Reshaping a minibinder against a Chloroflexota nitroreductase

Our target is a nitroreductase from an unclassified Chloroflexota bacterium, possibly one domain of it: MEDELVASGRFVRIEARGERTGLARRVTVGFVEDDEGPPGALLVAAGSSDTAWARNLVADPACRVRIGDRSFDAVAEPLEPAEHARAIRGLILRYGTPAEGLGHGPSFRLRPVAESTR

Our starting design is a 92-residue minibinder: SEEEELEDRYMLELLLRIARRLRRRPLSREERRDLLREEFGGAGFFLFGPFVRRFARRNPSPEVRRVVRRLRRSGAAARDTVAFVRLVARRQ

Folding the sequences together gives this model.
């Protein structure tokens, strides 16, 4: 089911190193395109600072991103307050009114980096 | 729409997964909160509200109305989310 959400292009899969385990962990989240950032950059947000995938990206920002039939390596960059506000507005517009706390959790730019064969 | 159907199928699977974990063994209040945080940390965070609205519309009953009303008034508090999960599972 998550594979279908990712294949639809409406959700992005993020694979990152688990903060406590060091093992690969995957999550599927909503996103908006970052029209003011580098080409291909995506904006994502968590509902709280305790959300595992967000904590993992704080601990190690390197991640693998999948959307539709494309995959790329990225670096998760915390958003500045104005960027955060823009991202939250975009996410609400795209997905409707989410559960409470969206604006109170961390947000990131997933910035594409050069594709690696490994 | 096809997107809504896909999203609702995803949410149903997510909620049924939670229901199965709740049935496996008694969970403490903190364990239930951690389970919900884990399961709703991804796409479910964005899709839960729309699912609840559509579920209530498609399942008009006094019980559904009571459970959904309480869930909305509490801002999806853990106790009320668990009640909704159990309601959804019973109606499958």
């Amino acid at each position: 089911m998550e594979d279908e959400l990712v294949a639809s292009g409406r959700f992005v899969r993020i694979e990152a190193r688990g903060e406590r385990t060091g093992l690969a962990r995957r999550v599927t989240v909503g996103f908006v395109e970052d029209d003011e950032g580098p080409p291909g950059a995506l904006l994502v947000a968590a509902g709280s600072s305790d959300t595992a995938w967000a904590r993992n990206l704080v601990a190690d920002p390197a991640c693998r991103v999948r959307i539709g039939d494309r995959s790329f390596d990225a670096v998760a960059e915390p958003l500045e307050p104005a960027e955060h506000a823009r991202a939250i507005r975009g996410l609400i517009l795209r997905y409707g009114t989410p559960a409470e706390g969206l604006g109170h959790g961390p947000s990131f730019r997933l910035r594409p980096v050069a594709e690696s064969t490994r | 729409s096809e997107e809504e159907e896909l999203e609702d199928r995803y949410m149903l699977e997510l909620l049924l997964r939670i229901a199965r974990r709740l049935r496996r063994r008694p969970l403490s209040r903190e364990e239930r909160r951690d389970l919900l945080r884990e399961e709703f940390g991804g796409a479910g965070f964005f899709l839960f509200g729309p699912f609840v609205r559509r579920f209530a519309r498609r399942n008009p009953s006094p019980e559904v109305r009571r459970v959904v009303r309480r869930l909305r008034r509490s801002g999806a508090a853990a106790r009320d989310t668990v009640a909704f999960v159990r309601l959804v599972a019973r109606r499958q």

The binder meets the site with two helices. The first lies against the target's N-terminal stretch, from Met1 to Phe11. The second reaches the target's strand at Thr28 and Val29, the region from Gly47 to Trp53, and a largely nonpolar patch around Tyr95, Pro98 and Leu102. Every structure and every verdict on binding here comes from computation, not from experiment.

We begin with L6E, F45A and F46I, a probable impairment to binding. In the starting design, binder Leu6 rests on target Glu4 and Leu5, Phe45 on target Gly47, Pro98 and Leu102, and Phe46 on target Val29, Gly30, Leu91, Tyr95 and Leu102. The variant has no reliable pose. Removing both rings while placing an acid beside target Glu4 may cost too much, and we keep the start as the current lead.

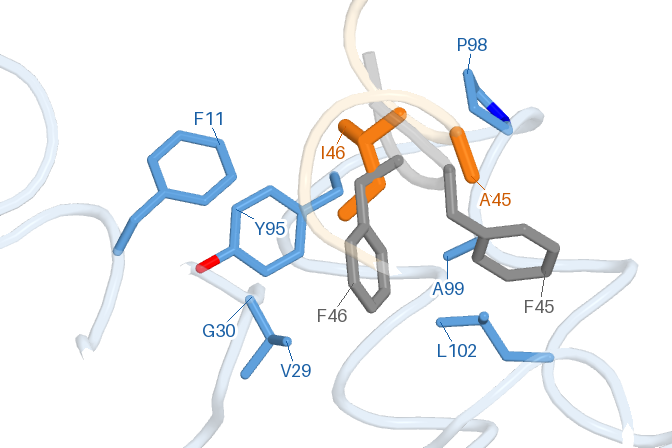
F46I and F45A near target Val29, Tyr95, Pro98 and Leu102, with old side chains gray, new ones orange and target residues blue. Dashes in these pictures mark polar contacts in a single prediction; a bond that most other predictions lack is treated as absent in the text.

In step two, it seems that E3R, F45M and L47F are unfavorable to predicted binding. Binder Glu3 normally touches target Arg10, so arginine would bring like charges together. Methionine replaces the ring at binder position 45, while binder Leu47, which sits on target Phe11, grows bulkier. The model cannot place this variant with confidence, so these remain possible causes.

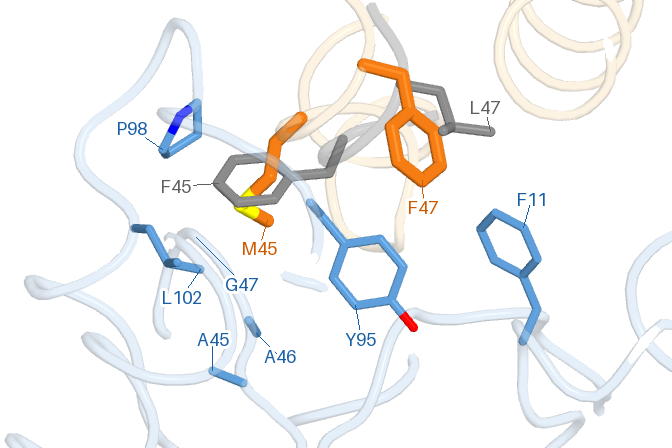
F45M and L47F near target Phe11, Gly47, Pro98 and Leu102.

Now compare E13Y and L47K with the current lead: a large predicted advantage to the lead. Binder Glu13 had touched target Met1, and binder Leu47 had covered target Phe11. No dependable pose emerges, but lysine plausibly makes a poor substitute for a compact hydrocarbon against that ring.

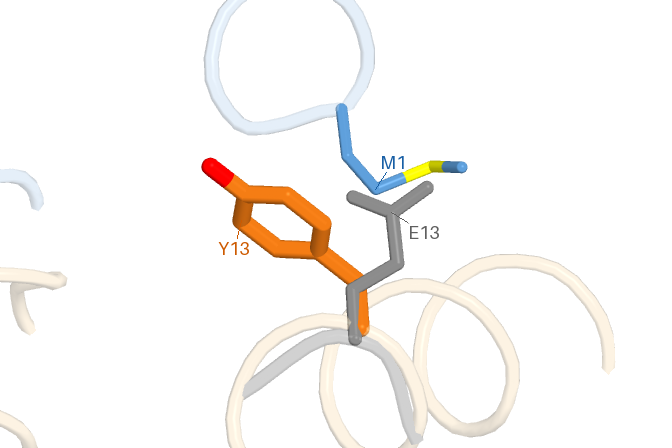
E13Y beside target Met1, with the variant laid onto the earlier design's pose.

Step four brings E13K, G42V and A43V, a probable severe impairment to binding. In the second helix, binder Gly42 just grazes target Val27, Thr28 and Val29. Binder Ala43 nestles against target Phe11 and Thr28, with a backbone-to-backbone hydrogen bond to the latter. The variant's placement is uncertain. Branched valines may hold the backbones apart, though the charge reversal near target Met1 could also contribute.

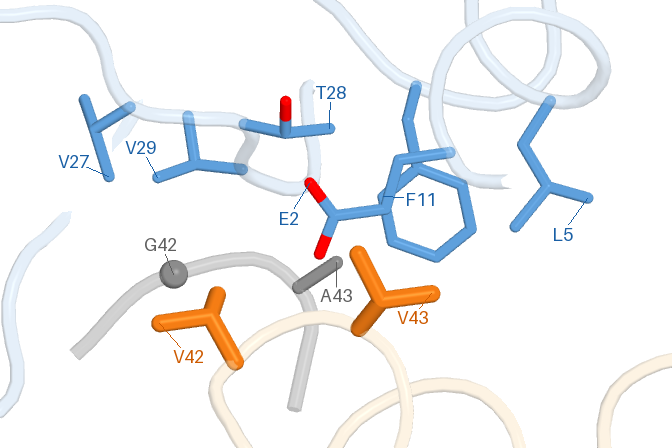
A43V and G42V near target Phe11, Val27, Thr28 and Val29.

Next, L6F, G41L and F46N appear unfavorable to modelled binding. Binder Phe6 adds a contact with target Met1, and binder Leu41 reaches target Thr51 while keeping the backbone hydrogen bond to target Trp53. Binder Asn46 touches target Phe11 and Tyr95 and bonds to the backbone of target Gly30, but gives up Val29, Leu91 and Leu102. Elsewhere, binder Arg9 loses its salt bridge to target Glu4, and binder Glu13 and Ala43 lose some packing. The gains apparently fail to cover the losses.

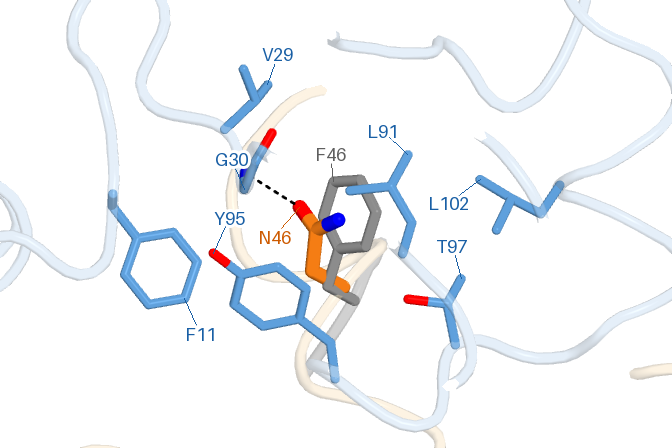
F46N near target Phe11, Gly30, Tyr95 and Leu102.

Step six sets Y10N and F46W against the current lead, and predicted binding is about tied. Binder Asn10 keeps tyrosine's contacts with target Met1 and Leu5 but loses the packing and hydrogen bond to target Glu2. Binder Trp46 holds target Leu91 and Tyr95 and trades Val29, Gly30 and Leu102 for Pro98, while binder Phe45 slips off target Leu102. Both mutations may be tolerated, or their effects may cancel. The lead is unchanged.

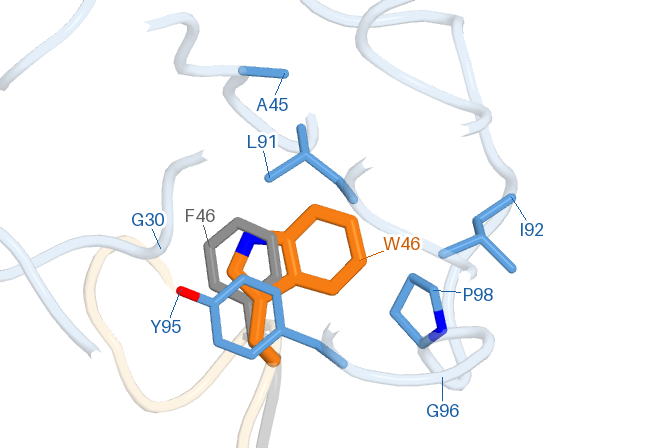
F46W near target Leu91, Tyr95 and Pro98.

With E38D, F45Q and P50A, we get a probable improvement in binding. Binder Gln45 replaces the ring's packing with a hydrogen bond to the backbone of target Gly47, and its own backbone bonds to that of target Ala99. An amide can satisfy exposed backbone groups as a phenyl ring cannot. Binder position 38 has no steady contact before or after, and position 50 loses only a faint touch on target Tyr95, though removing proline could relax the helix. We cannot divide the credit, and all three mutations go into the new current lead.

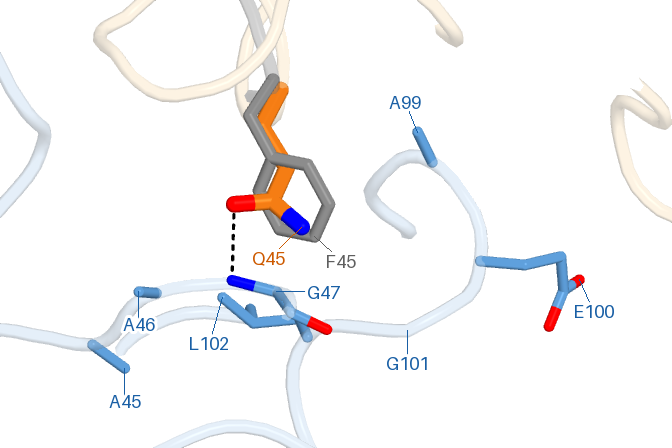
F45Q near target Gly47, Ala99 and Leu102.

Placed in this lead, R37A and F46A seem unfavorable to predicted binding. Binder Ala37 no longer reaches target Asp50, and binder Ala46 keeps only target Tyr95 from the phenylalanine's broad footprint. Methyl groups are probably too short to span these gaps.

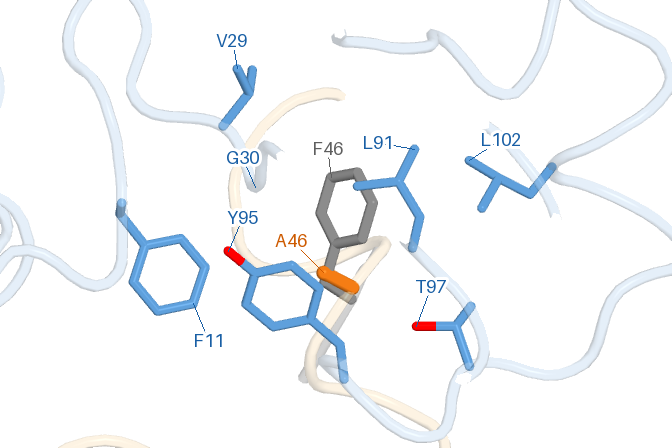
F46A near target Val29, Gly30, Leu91, Tyr95 and Leu102.

Step nine weighs Y10L and R37K against the current lead, and the prediction strongly favors the lead. Binder Tyr10 had lain across target Met1, Glu2 and Leu5, and binder Arg37 against target Asp50. The variant finds no convincing pose. Leucine stays hydrophobic and lysine stays positive, so the old contacts do not readily explain so large a drop.

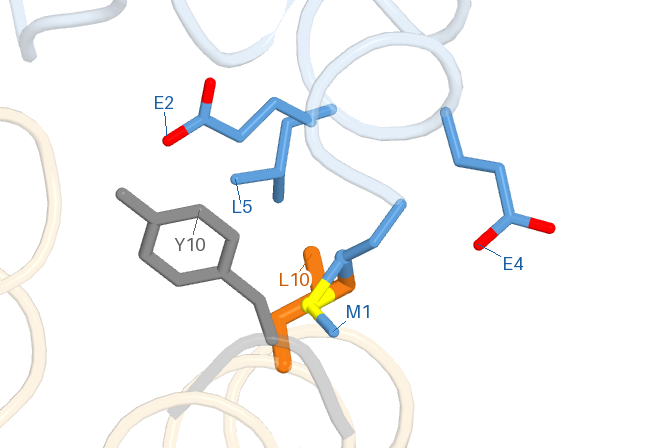
Y10L near target Met1, Glu2 and Leu5.

Then come E13M and R37F, a probable heavy loss of binding. Binder Met13 keeps target Met1 and adds Glu2. Binder Phe37, however, leaves target Asp50 and merely brushes Ser48 and Thr51. That loop is polar and acidic, and likely suits arginine better than a plain ring.

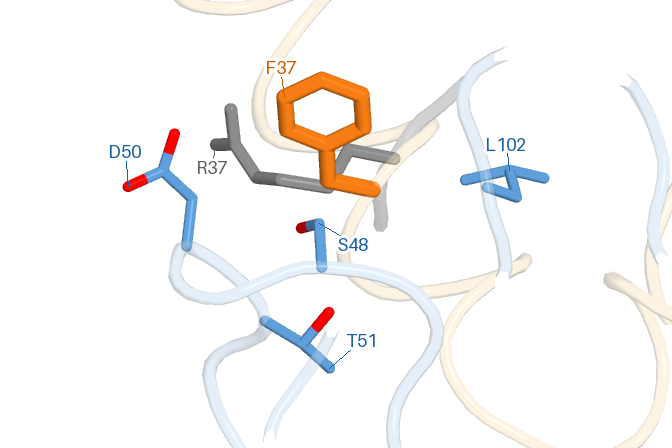
R37F near target Ser48, Asp50 and Thr51.

In step eleven, R9V and G42M look strongly unfavorable to computed binding. Valine cannot reproduce binder Arg9's salt bridge with target Glu4 and lacks its reach toward Met1. Methionine adds a long side chain where binder Gly42 skims the target strand. With no trustworthy pose, lost charge pairing and crowding are both candidates.

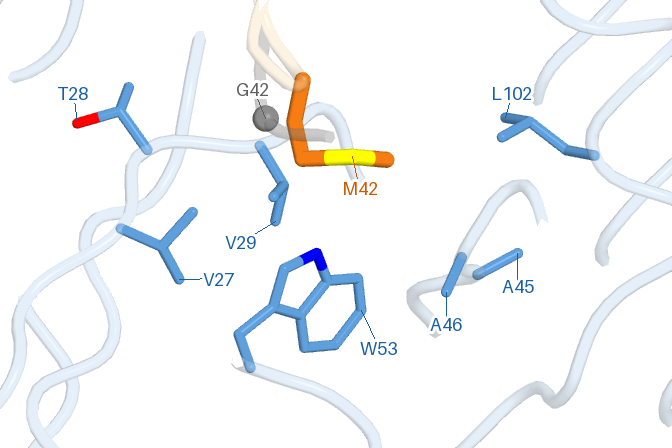
G42M near target Val27, Thr28, Val29 and Trp53.

L6N and G42Y versus the current lead: a wide predicted advantage to the lead. Asparagine puts a polar group where binder Leu6 met target Glu4 and Leu5, and tyrosine puts a ring at binder position 42. As with valine and methionine there, the pose is unresolved. Perhaps the glycine's light contact with the strand means there is little room for more.

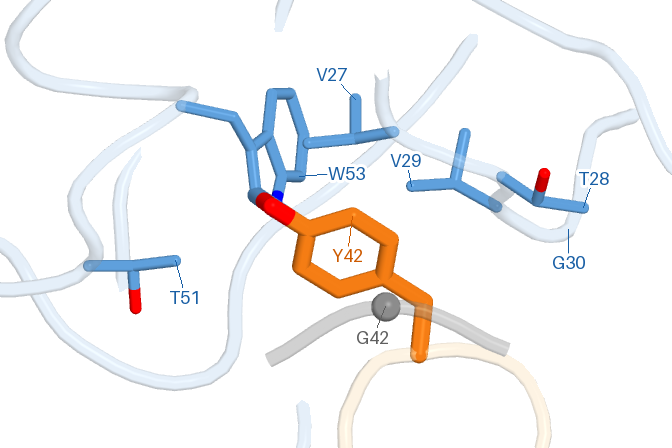
G42Y near target Val27, Thr28, Val29 and Trp53.

Step thirteen tries L6A and G41F, a probable major impairment to binding. Binder Phe41 keeps the backbone bond to target Trp53 and gains packing on Val27 and Thr51, while binder Ala6 scarcely reaches target Glu4 and Leu5. The thinner packing on the first helix may be responsible, or position 41 may need glycine's flexibility. As with leucine there, added contacts bring no net gain.

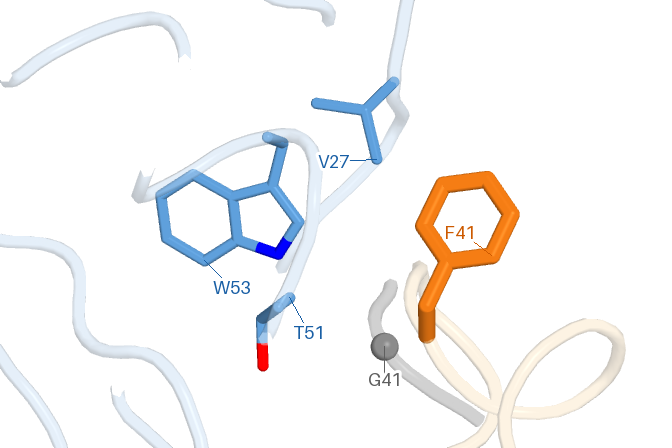
G41F near target Val27, Thr51 and Trp53.

It seems that Y10W, A43K and L47R, placed in the current lead, are very unfavorable to predicted binding. Binder Ala43 and Leu47 both rested on target Phe11, which would now face long, charged side chains. Tryptophan also enlarges the binder residue lying over target Met1, Glu2 and Leu5. There is no confident placement, though disrupted packing around target Phe11 is a reasonable suspect.

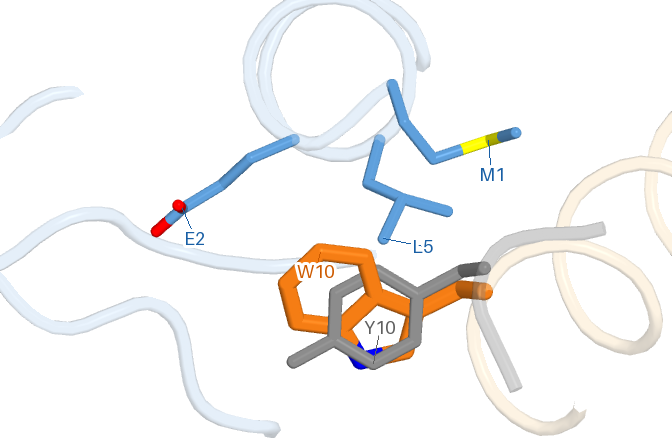
Y10W near target Met1, Glu2 and Leu5.

Step fifteen compares E7I and F48I with the current lead, and the predicted advantage goes to the lead. Binder Glu7 had formed a salt bridge with target Arg10 and touched Phe11, whereas isoleucine only grazes target Leu5. Binder position 48 skims target Ala99 either way. Binder Glu3 also loses target Arg10, Tyr10 loses target Met1, and Gln45 loses its bond to target Gly47. The missing charge pair is the likeliest explanation.

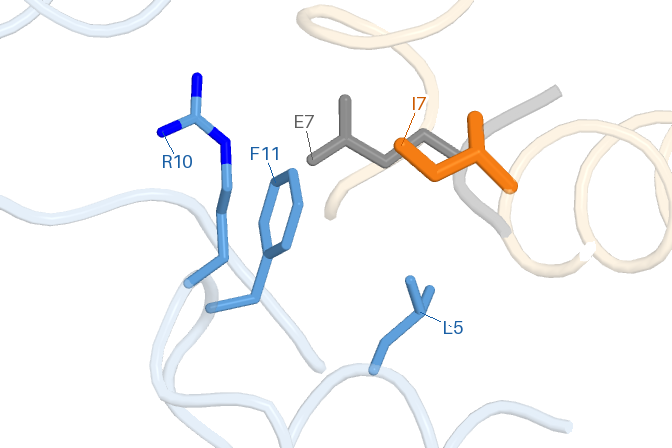
E7I near target Leu5, Arg10 and Phe11.

G42N, A43G and F46M together make a probable steep loss of binding. Binder position 42 again acquires a side chain beside the target strand, position 43 loses the methyl facing target Phe11 and Thr28, and position 46 swaps its ring for a flexible chain near target Tyr95. The pose is too uncertain to apportion blame, although the result fits crowding at 42.

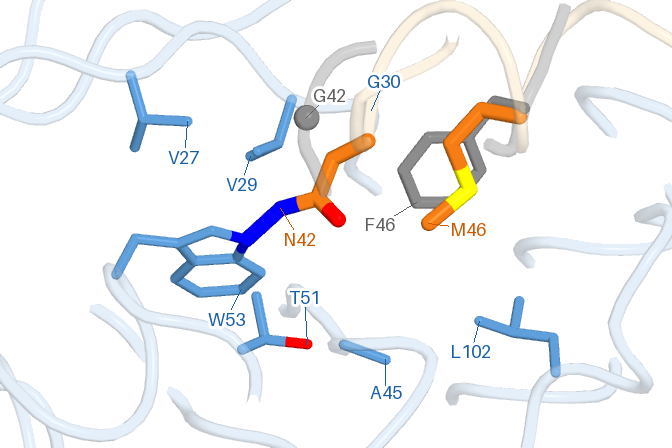
F46M and G42N near target Val27, Val29, Gly30 and Leu102.

In step seventeen, E3D and F46L appear strongly favorable to predicted binding. Binder Asp3 only brushes target Arg10, where glutamate had a salt bridge in the lead. Binder Leu46 keeps target Tyr95 and exchanges Val29, Gly30, Leu91 and Leu102 for Pro98 and Ala99. Binder Arg37 and Asp38 gain hydrogen bonds to the backbones of target Asp50 and Ala52, respectively. Meanwhile binder Leu6 leaves target Leu5, Tyr10 leaves target Met1, and Gln45 loses its bond to target Gly47. Leucine's shape may let the second helix seat better, but neither mutation is tested alone. Both are carried into the new current lead.

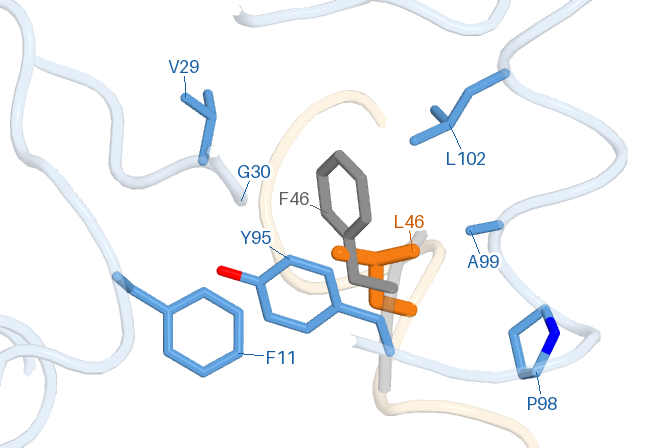
F46L near target Tyr95, Pro98 and Ala99.

Against that lead we set R9Y and A43G, and the prediction favors the lead by far. Binder Tyr9 touches target Met1 but forfeits the salt bridge to target Glu4. Binder Gly43 keeps the backbone bond to target Thr28 yet loses the packing on Thr28 and Phe11. Binder Leu46 gains target Leu102, apparently too little to make up for the lost charge pair and methyl group.

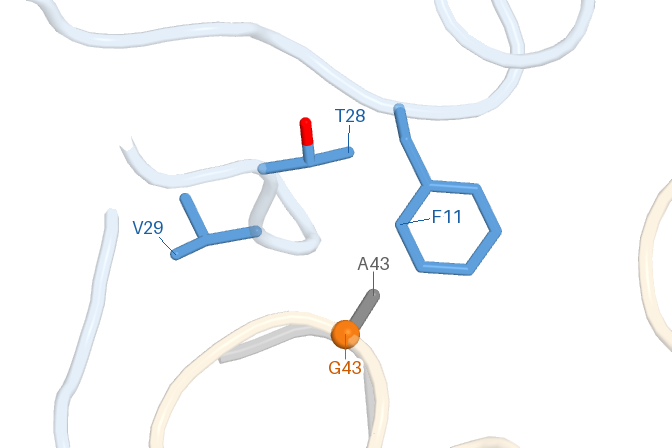
A43G near target Phe11, Thr28 and Val29.

The best design overall is the one from step seventeen, carrying E3D, E38D, F45Q, F46L and P50A. It is predicted to bind far better than the start, with a confidently modelled interface.

Here is its sequence: SEDEELEDRYMLELLLRIARRLRRRPLSREERRDLLRDEFGGAGQLLFGAFVRRFARRNPSPEVRRVVRRLRRSGAAARDTVAFVRLVARRQ

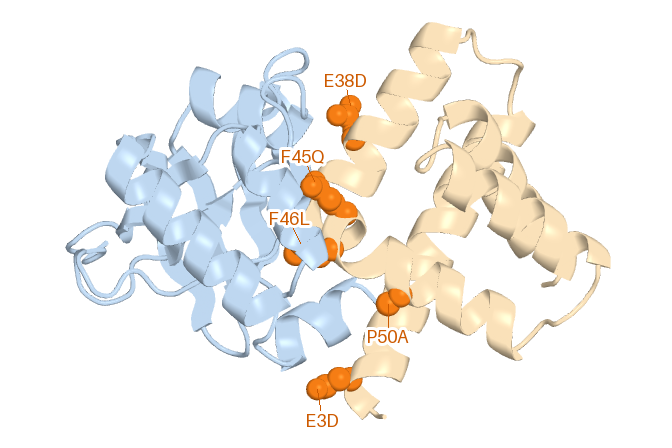
The whole final complex, target pale blue and binder pale orange, with side chains that differ from the start as orange spheres.

So what does this target want? Because the mutations came in groups, each preference is an inference. On the binder's first helix, the predictions favor complementary charges, Glu7 for target Arg10 and Arg9 for target Glu4. They also favor keeping Leu6, Tyr10 and Glu13 along the target's N-terminal helix and Met1, although asparagine at 10 tied when paired with tryptophan at 46.

On the binder's second helix, they favor a close approach: glycine at 41, bonding to target Trp53, glycine at 42, and alanine at 43, bonding to target Thr28 and sharing target Phe11 with binder Leu47. Binder Arg37 and Asp38 supply polar partners for the backbone at target Asp50 and Ala52. Binder Gln45 ends up against target Leu102, and binder Leu46 offers a medium-sized hydrophobic side chain to target Tyr95, Pro98 and Ala99.

The predictions argue against bulk at binder positions 41 to 43, stripping the methyl from 43, positive charges facing target Phe11, alanine or asparagine at 46, and giving up the charges at 7, 9 or 37.